The starting design is a nanobody modelled against a DUF3085 domain-containing protein from Pseudomonas, with CDR3 lying across the target's strands.

Target: MKLEAENSPVVVGVNQAQIIKTLKKLKSYGPSSFACITDDEGNYVQVAGGRFTCFIERYDAKSKKLFRGYHSNSSTNFEDGSLLSFGAGRVPLKKDEWFNIDDVIEVFSLFNQNQSLPATVYWREINILSQSDG

Starting design: QVQLVESGGGMVQPGGSLRLSCAASGFTFDWYPMSWVRRAPGKGPEWVSTITASGGKTYYADSVKGRFTISRDNAKNTLYLQMNSLKPEDTALYYCARSLFPNRSHPLFDHWGQGTQVTVSS

Predicted structure:
Amino acid sequence: MKLEAENSPVVVGVNQAQIIKTLKKLKSYGPSSFACITDDEGNYVQVAGGRFTCFIERYDAKSKKLFRGYHSNSSTNFEDGSLLSFGAGRVPLKKDEWFNIDDVIEVFSLFNQNQSLPATVYWREINILSQSDG
Amino acid sequence: QVQLVESGGGMVQPGGSLRLSCAASGFTFDWYPMSWVRRAPGKGPEWVSTITASGGKTYYADSVKGRFTISRDNAKNTLYLQMNSLKPEDTALYYCARSLFPNRSHPLFDHWGQGTQVTVSS
Repeated sequence: MKLEAENSPVVVGVNQAQIIKTLKKLKSYGPSSFACITDDEGNYVQVAGGRFTCFIERYDAKSKKLFRGYHSNSSTNFEDGSLLSFGAGRVPLKKDEWFNIDDVIEVFSLFNQNQSLPATVYWREINILSQSDG
Repeated sequence: QVQLVESGGGMVQPGGSLRLSCAASGFTFDWYPMSWVRRAPGKGPEWVSTITASGGKTYYADSVKGRFTISRDNAKNTLYLQMNSLKPEDTALYYCARSLFPNRSHPLFDHWGQGTQVTVSS
């Protein structure tokens, strides 16, 4: 498992304490506004934003599909299309796509343990264009 | 509709320079990180470089570090790649791509241009 975060060294062989420390530092304004955890097969979970206002995505390396996390009860009252600004850019989110960092810590922790992600988080496919090798 | 149109490719000798441009339209350009991806003959896509939406940070593949410079002009909705000290292995079709997240391990894109050909040979 490899943990990457904005403006931080890569951590190989990441443990639970390092996940919590990294994610609790996230702030939309920086200096750390996004993080990603990747397994040896190239699957990953990533987060952008801050303590109360973040979104998560997961990538399945085998199917080459990207998914945006959502849940029944959003952490915010924002309307669809509200913008999250973070160090890489701006993302319009649906009202069910806003998370608290504590929920994200659970997702990263279960991913790091190769366990099923929380049943309370649902996944919406995000279109990505893949130029085939052929 | 998102459109990305690359230009500035051509033939150069080893050690030469080229500057690629990508004109973006149909979306809010300064919301998105942008990338260059290349495809050499008979090979799959290879990520080259990424720039954040504001232009504040840049990332490069090891194969081009120190030789290539990515930049953007958000007032003109244009992405650039300055390529110096070109080598025969840089020969490829170069694509401008819209990124959503700067993940160097598995860079992902939701739109690509048609590409511009760069050929480096004696």

Numbering is sequential along each chain, not by an antibody scheme, and residues are the binder's unless marked as the target's. F101 sits in a largely hydrophobic patch formed by target F34, Q46, V47, A48, F55 and F86. W31, A53 and F109 make backbone hydrogen bonds with target R90, A88 and L129, respectively. All structures and binding effects here are computed estimates, plausible but unmeasured. Each trial modifies the incumbent, the best design so far.

Trial 1 combines W31->Y, P33->A, L100->Y and N103->F. W31 touches target L83, R90 and P92, P33 target A88, and N103 target Y44 and Q46, while L100 grazes target I126. Predicted binding is reduced. Y100 bonds to target R68 and F103 finds new packing, but weaker contact with target P92 and A88 may outweigh these gains.

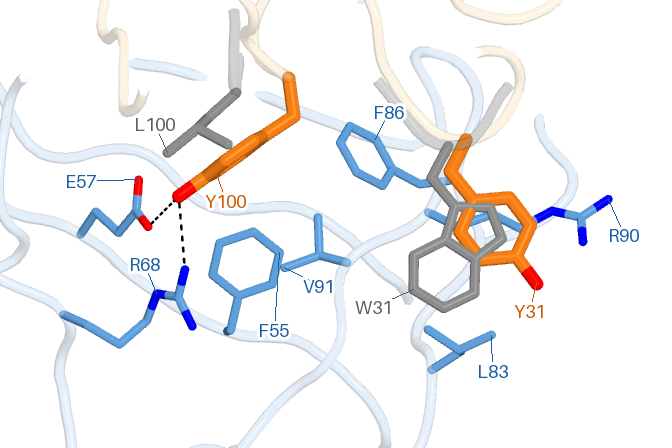
W31->Y and L100->Y near target R68, L83 and R90, with old side chains gray, new ones orange and target residues blue. These views use one predicted model apiece and draw its polar contacts as dashes; the discussion ignores those that don't recur across predictions.

Trial 2 makes L100->H, beside target I126, and P102->L, where proline rests on target F34 and A88. The pair ranks higher and is carried forward. H100 hydrogen-bonds to target E57 and meets target L66, while L102 keeps target F34. Giving the acidic side chain a polar partner plausibly helps, though neither swap is tested alone.

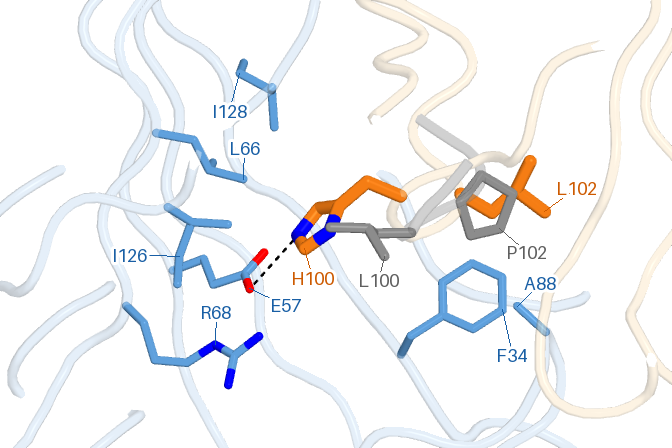
P102->L and L100->H with target F34, E57 and L66.

Trial 3 introduces T52->N, against target A88, and L108->M, among target Y59, L66 and I128. Predicted binding is improved, and both swaps join the incumbent. N52 adds a hydrogen bond to the backbone of target G87, and M108 retains target Y59 and I128. The gain may reflect that bond or others formed by N103 and R104.

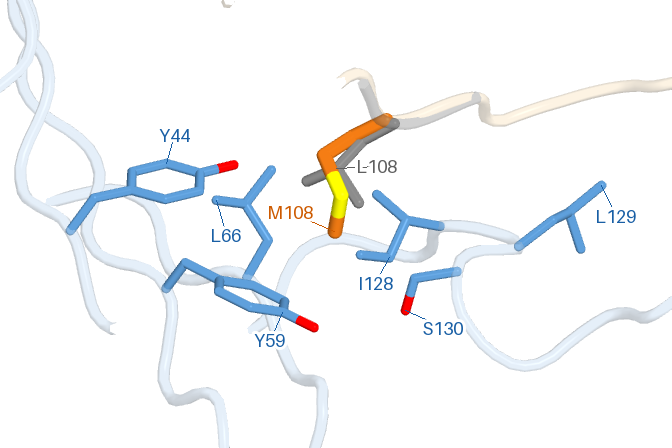
L108->M beside target Y59, L66 and I128.

Trial 4 tests Y32->W, Y59->V, F101->Y and F109->Y. The binder's Y32 and Y59 hardly reach the target, F101 fills the hydrophobic patch, and F109 bonds to target L129. The variant ranks far lower. Y109 keeps the backbone bond, but Y101 holds only target Q46 and F86, suggesting that its hydroxyl fits the patch poorly.

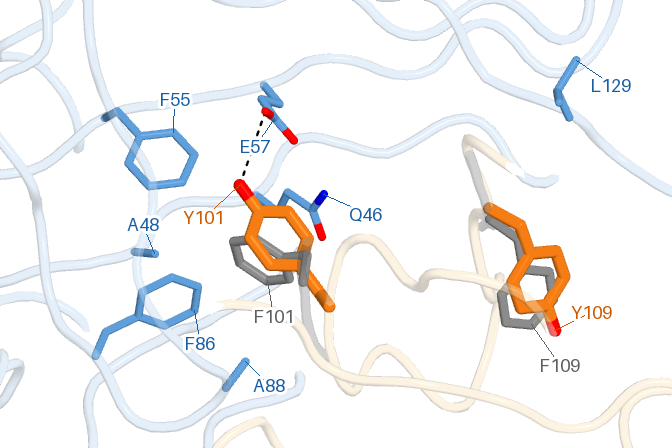
F101->Y and F109->Y with target Q46, F86 and L129.

In trial 5, N103->I and S105->N replace residues that hydrogen-bond to target Q46 and to target K2 and E4, respectively. The pair is computed to be strongly unfavorable. I103 lies against target F34, A35, C36 and Q46, while N105 has no stable partner. The added packing apparently cannot repay the lost polar contacts.

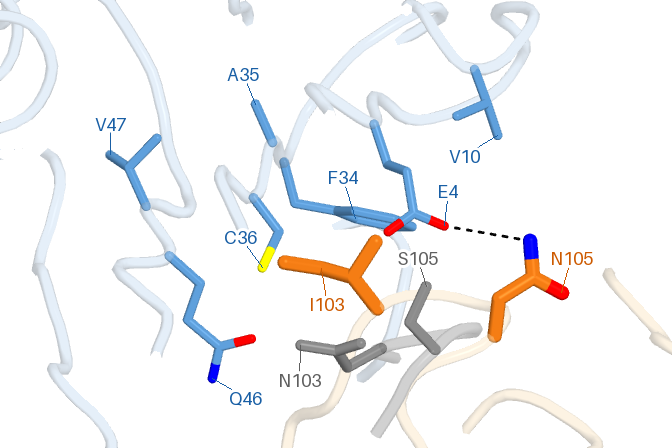
N103->I and S105->N near target E4, F34 and Q46.

Trial 6 pairs F101->M, in the hydrophobic patch, with H111->W, at the fringe of target L129. It underperforms by a wide margin in silico. W111 remains peripheral and M101 reaches only target Q46 and F86, so loss of the ring's broad packing is the likelier cause.

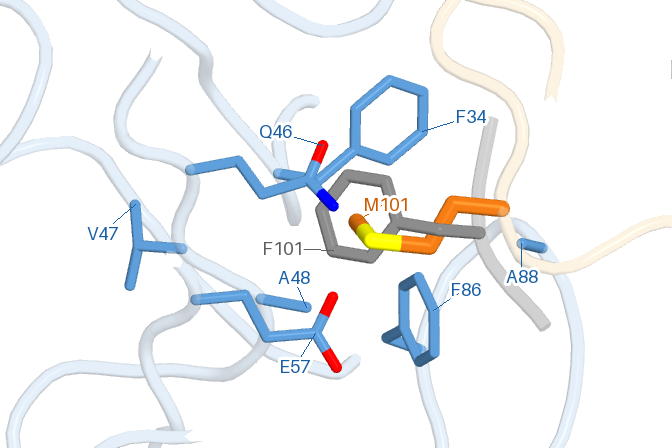
F101->M among target F34, Q46 and F86.

Trial 7 applies Y32->M, which alters a faint contact with target A88, and M108->R, against target Y59 and I128. Predicted binding is greatly reduced. M32 makes no lasting contact and R108 keeps the same neighbors. The contacts explain little, although a charge may be costly on this nonpolar surface.

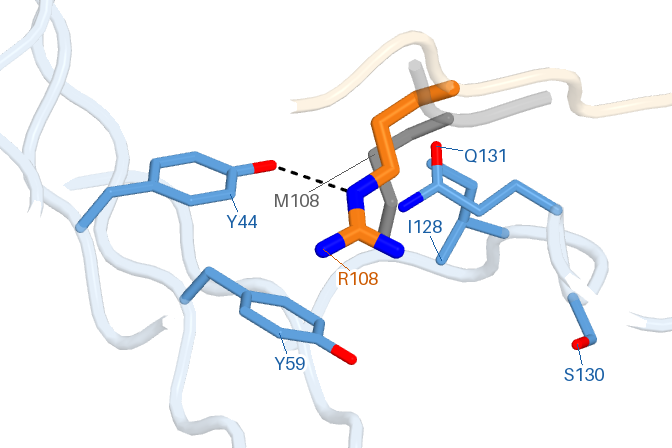
M108->R beside target Y59 and I128.

Trial 8 brings together P33->F, H100->I, F101->S and H106->I, whose original residues meet the target at A88, E57, the hydrophobic patch and Y44, respectively. The design ranks far lower. It cannot be placed reliably on the target, perhaps because an aromatic anchor and a hydrogen bond disappear together.

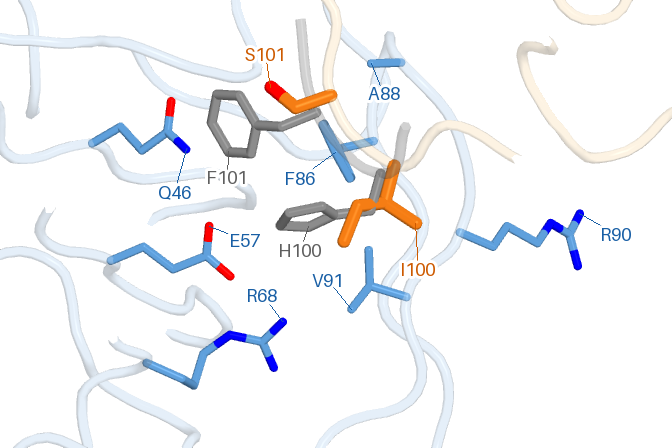
F101->S and H100->I with target Q46, E57 and F86.

Trial 9 makes F101->N in the patch and L102->F next to target F34 and A88. Predicted binding is reduced. The binder shifts, with F102 taking over the patch and N101 moving to target Y44. Refilling the patch may limit the damage, but H100 loses its bond to target E57.

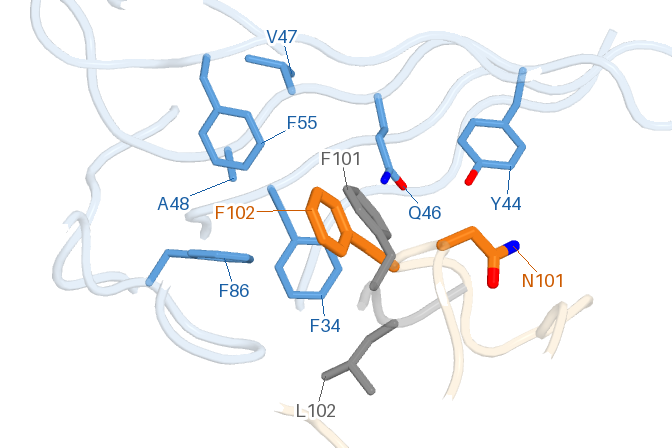
F101->N and L102->F near target F34, Y44 and F55, with the old binder laid onto the new pose.

Trial 10 combines K57->S, F101->W, N103->S and R104->I. K57 grazes target N7, F101 occupies the patch, N103 bonds to target Q46, and R104 forms a salt bridge with target E4. The variant outperforms the incumbent in silico and replaces it. In a shifted pose, W101 lies along target F86 and G89 through P92, bonding to the backbone of target R90. L102 enters the patch, I104 covers target E4, F34, A35 and C36, and neither new serine holds a contact. The benefit probably comes from engaging a new surface while the patch stays filled.

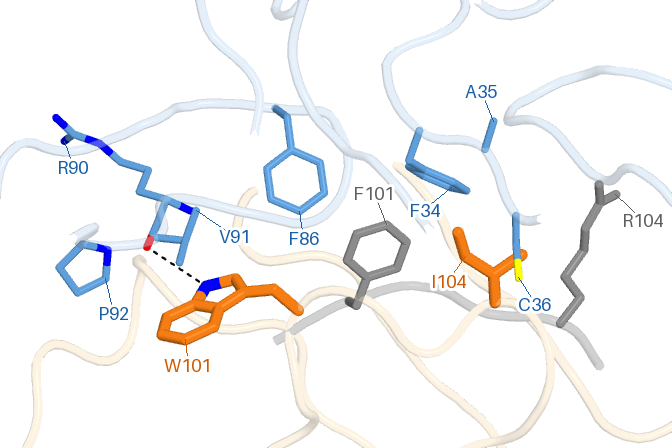
F101->W and R104->I with target F34, C36, F86 and R90.

Trial 11 tests W101->F, I104->P, P107->G and M108->L. W101 bonds to target R90, I104 covers the strand around target A35, P107 brushes target Q131, and M108 touches target Y59, L66 and I128. The set is computed to be unfavorable. G107 gains a backbone bond to target Q131, but P104 disengages, and F101 keeps the packing without the indole's hydrogen bond. Either loss could contribute.

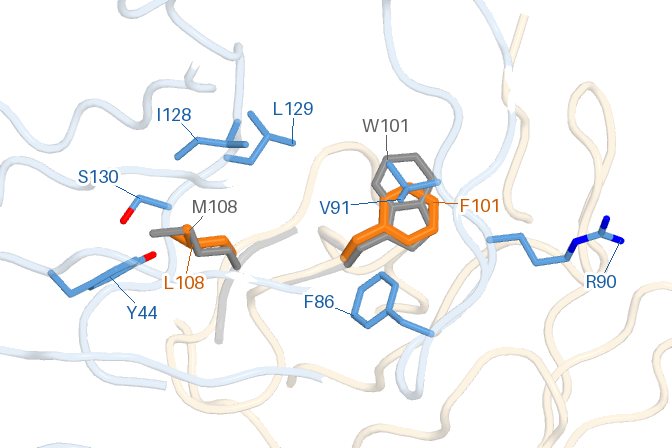
W101->F and M108->L near target F86, R90 and S130.

Trial 12 introduces A53->M, H100->V, W101->L and I104->Y at positions contacting target A88, E57, R90 and F34, respectively. Predicted binding is sharply reduced. No dependable pose emerges, so the cause is uncertain, though valine and leucine cannot supply the side-chain hydrogen bonds they replace.

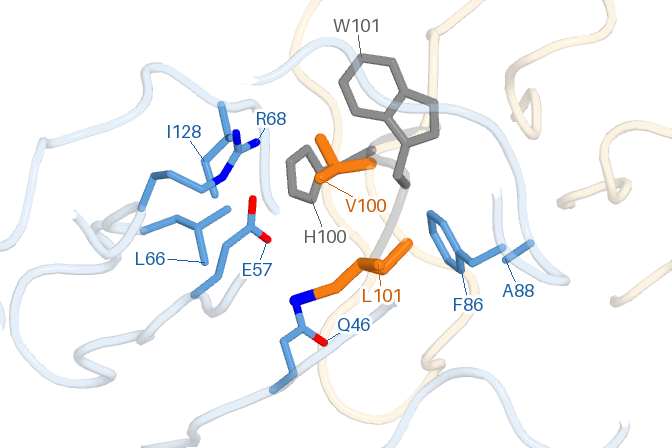
W101->L and H100->V with target E57, L66 and F86.

In trial 13, H100->N and W101->Y alter the partners of target E57 and R90. This design ranks far below the incumbent. N100 only skims target E57, L66 and I126, and Y101 retains just target F86. Both smaller side chains seem unable to span their sites, despite being able to hydrogen-bond.

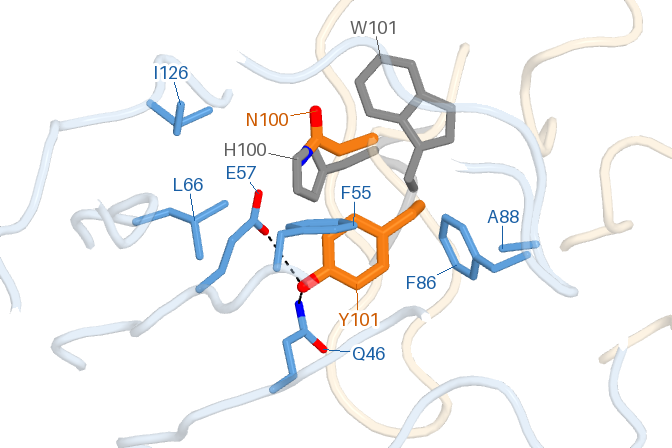
W101->Y and H100->N near target E57, F86 and I126.

Trial 14 makes W31->Q, H100->I, I104->L and F109->E, where the incumbent meets the target around R90, E57, F34 and L129, respectively. The combination is computed to be highly unfavorable. Its placement is unresolved, and the removal of aromatic packing and the histidine's bond is only a possible explanation.

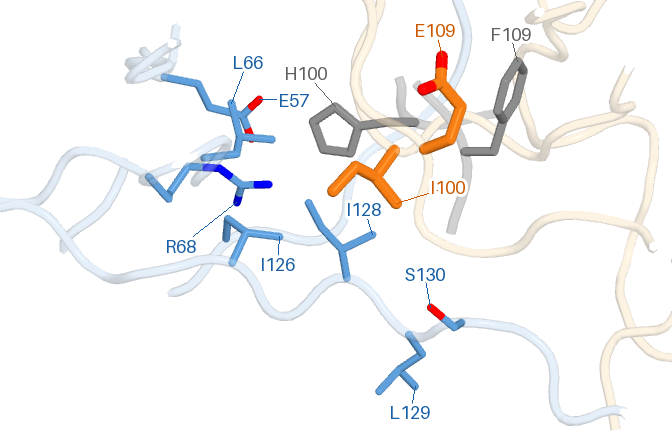
H100->I and F109->E with target E57, I126 and L129.

Trial 15 pairs L102->H, in the hydrophobic patch, with S105->T, against target Y44. It underperforms heavily in silico. H102 bonds to target Q46 but gives up the rest of the patch, and T105 bonds to target E4. These polar contacts appear to be a poor exchange for leucine's packing.

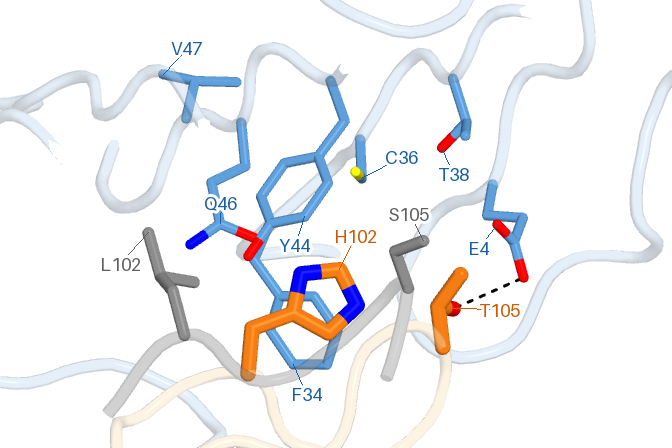
L102->H and S105->T near target E4, Y44 and Q46.

Trial 16 applies H100->Y, against target E57, L66 and I126, and H106->F, against target Y44 and Y59. The variant ranks lower. Y100 keeps its partners and adds target R68 and I128, while F106 trades target Y59 for T38. The contacts do not readily explain the decline.

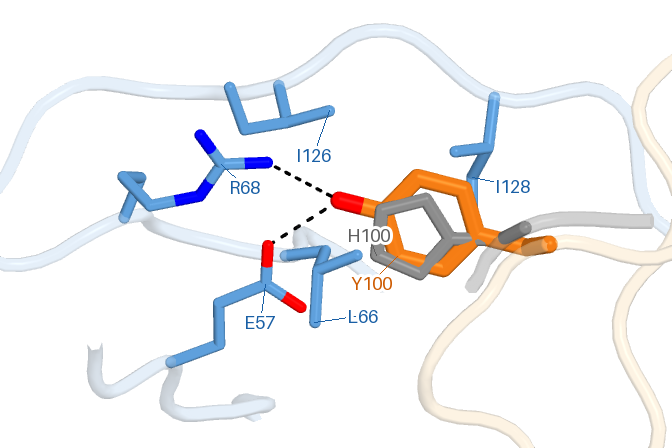
H100->Y among target E57, R68 and I128.

Trial 17 tests L102->P in the patch and M108->R beside target Y59, L66 and I128. Predicted binding is much reduced. R108 gains a bond to target Y44, but P102 touches only target A88, and W101 slips toward the patch, losing target R90. This suggests that leucine helps keep the tryptophan in position.

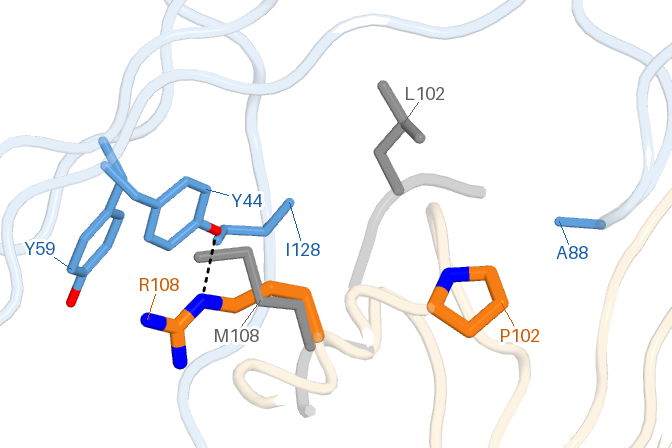
L102->P and M108->R near target Y44, Y59 and A88, with the old binder laid onto the new pose.

Trial 18 combines W31->Q, Y32->F, P33->F and I104->Q. W31 rests on target L83, R90 and P92, Y32 and P33 lie by target A88, and I104 covers the strand around target A35. The design ranks far lower. No credible pose is found; lost hydrophobic packing or a distorted CDR1 could be responsible.

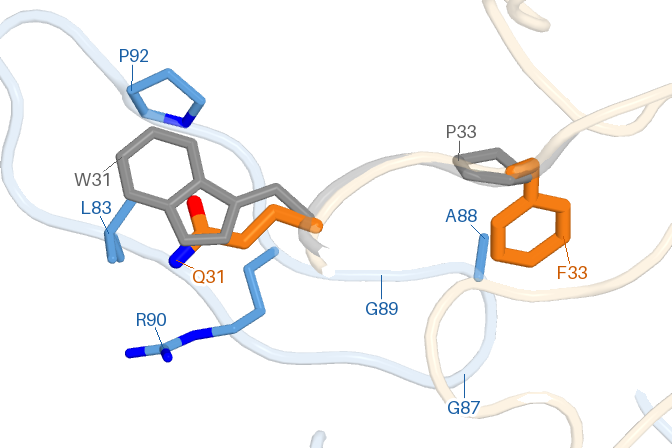
W31->Q and P33->F near target L83, A88 and R90, with the variant laid onto the earlier design's pose.

The best design overall comes from trial 10 and ranks far above the start, with a confidently predicted interface. It carries T52->N, K57->S, L100->H, F101->W, P102->L, N103->S, R104->I and L108->M.

Final design: QVQLVESGGGMVQPGGSLRLSCAASGFTFDWYPMSWVRRAPGKGPEWVSTINASGGSTYYADSVKGRFTISRDNAKNTLYLQMNSLKPEDTALYYCARSHWLSISHPMFDHWGQGTQVTVSS

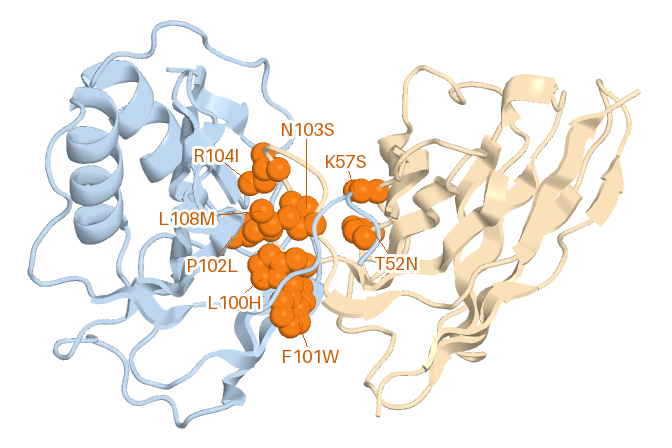
The final complex, with the target pale blue, the binder pale orange and side chains that differ from the start as orange spheres.

The predictions favor a binder whose CDR3 fills the patch around target F34, F55 and F86 with a nonpolar side chain, best achieved here by L102. Beside it, they favor tryptophan at 101 for broad packing and a bond to the backbone of target R90, and histidine at 100 as a partner for target E57. Hydrophobic I104 and M108 extend the interface toward target C36 and I128. W31, P33, N52 and A53 hold the target's surface around A88 and R90, while F109 and W112 engage its C-terminal tail.

The changes to avoid are histidine or proline at 102, smaller residues at 101, aliphatic residues at 100 and arginine at 108, although each preference is inferred from swaps made in combination. Extra hydrogen bonds alone do not ensure better predicted binding, particularly when they come at the cost of hydrophobic packing.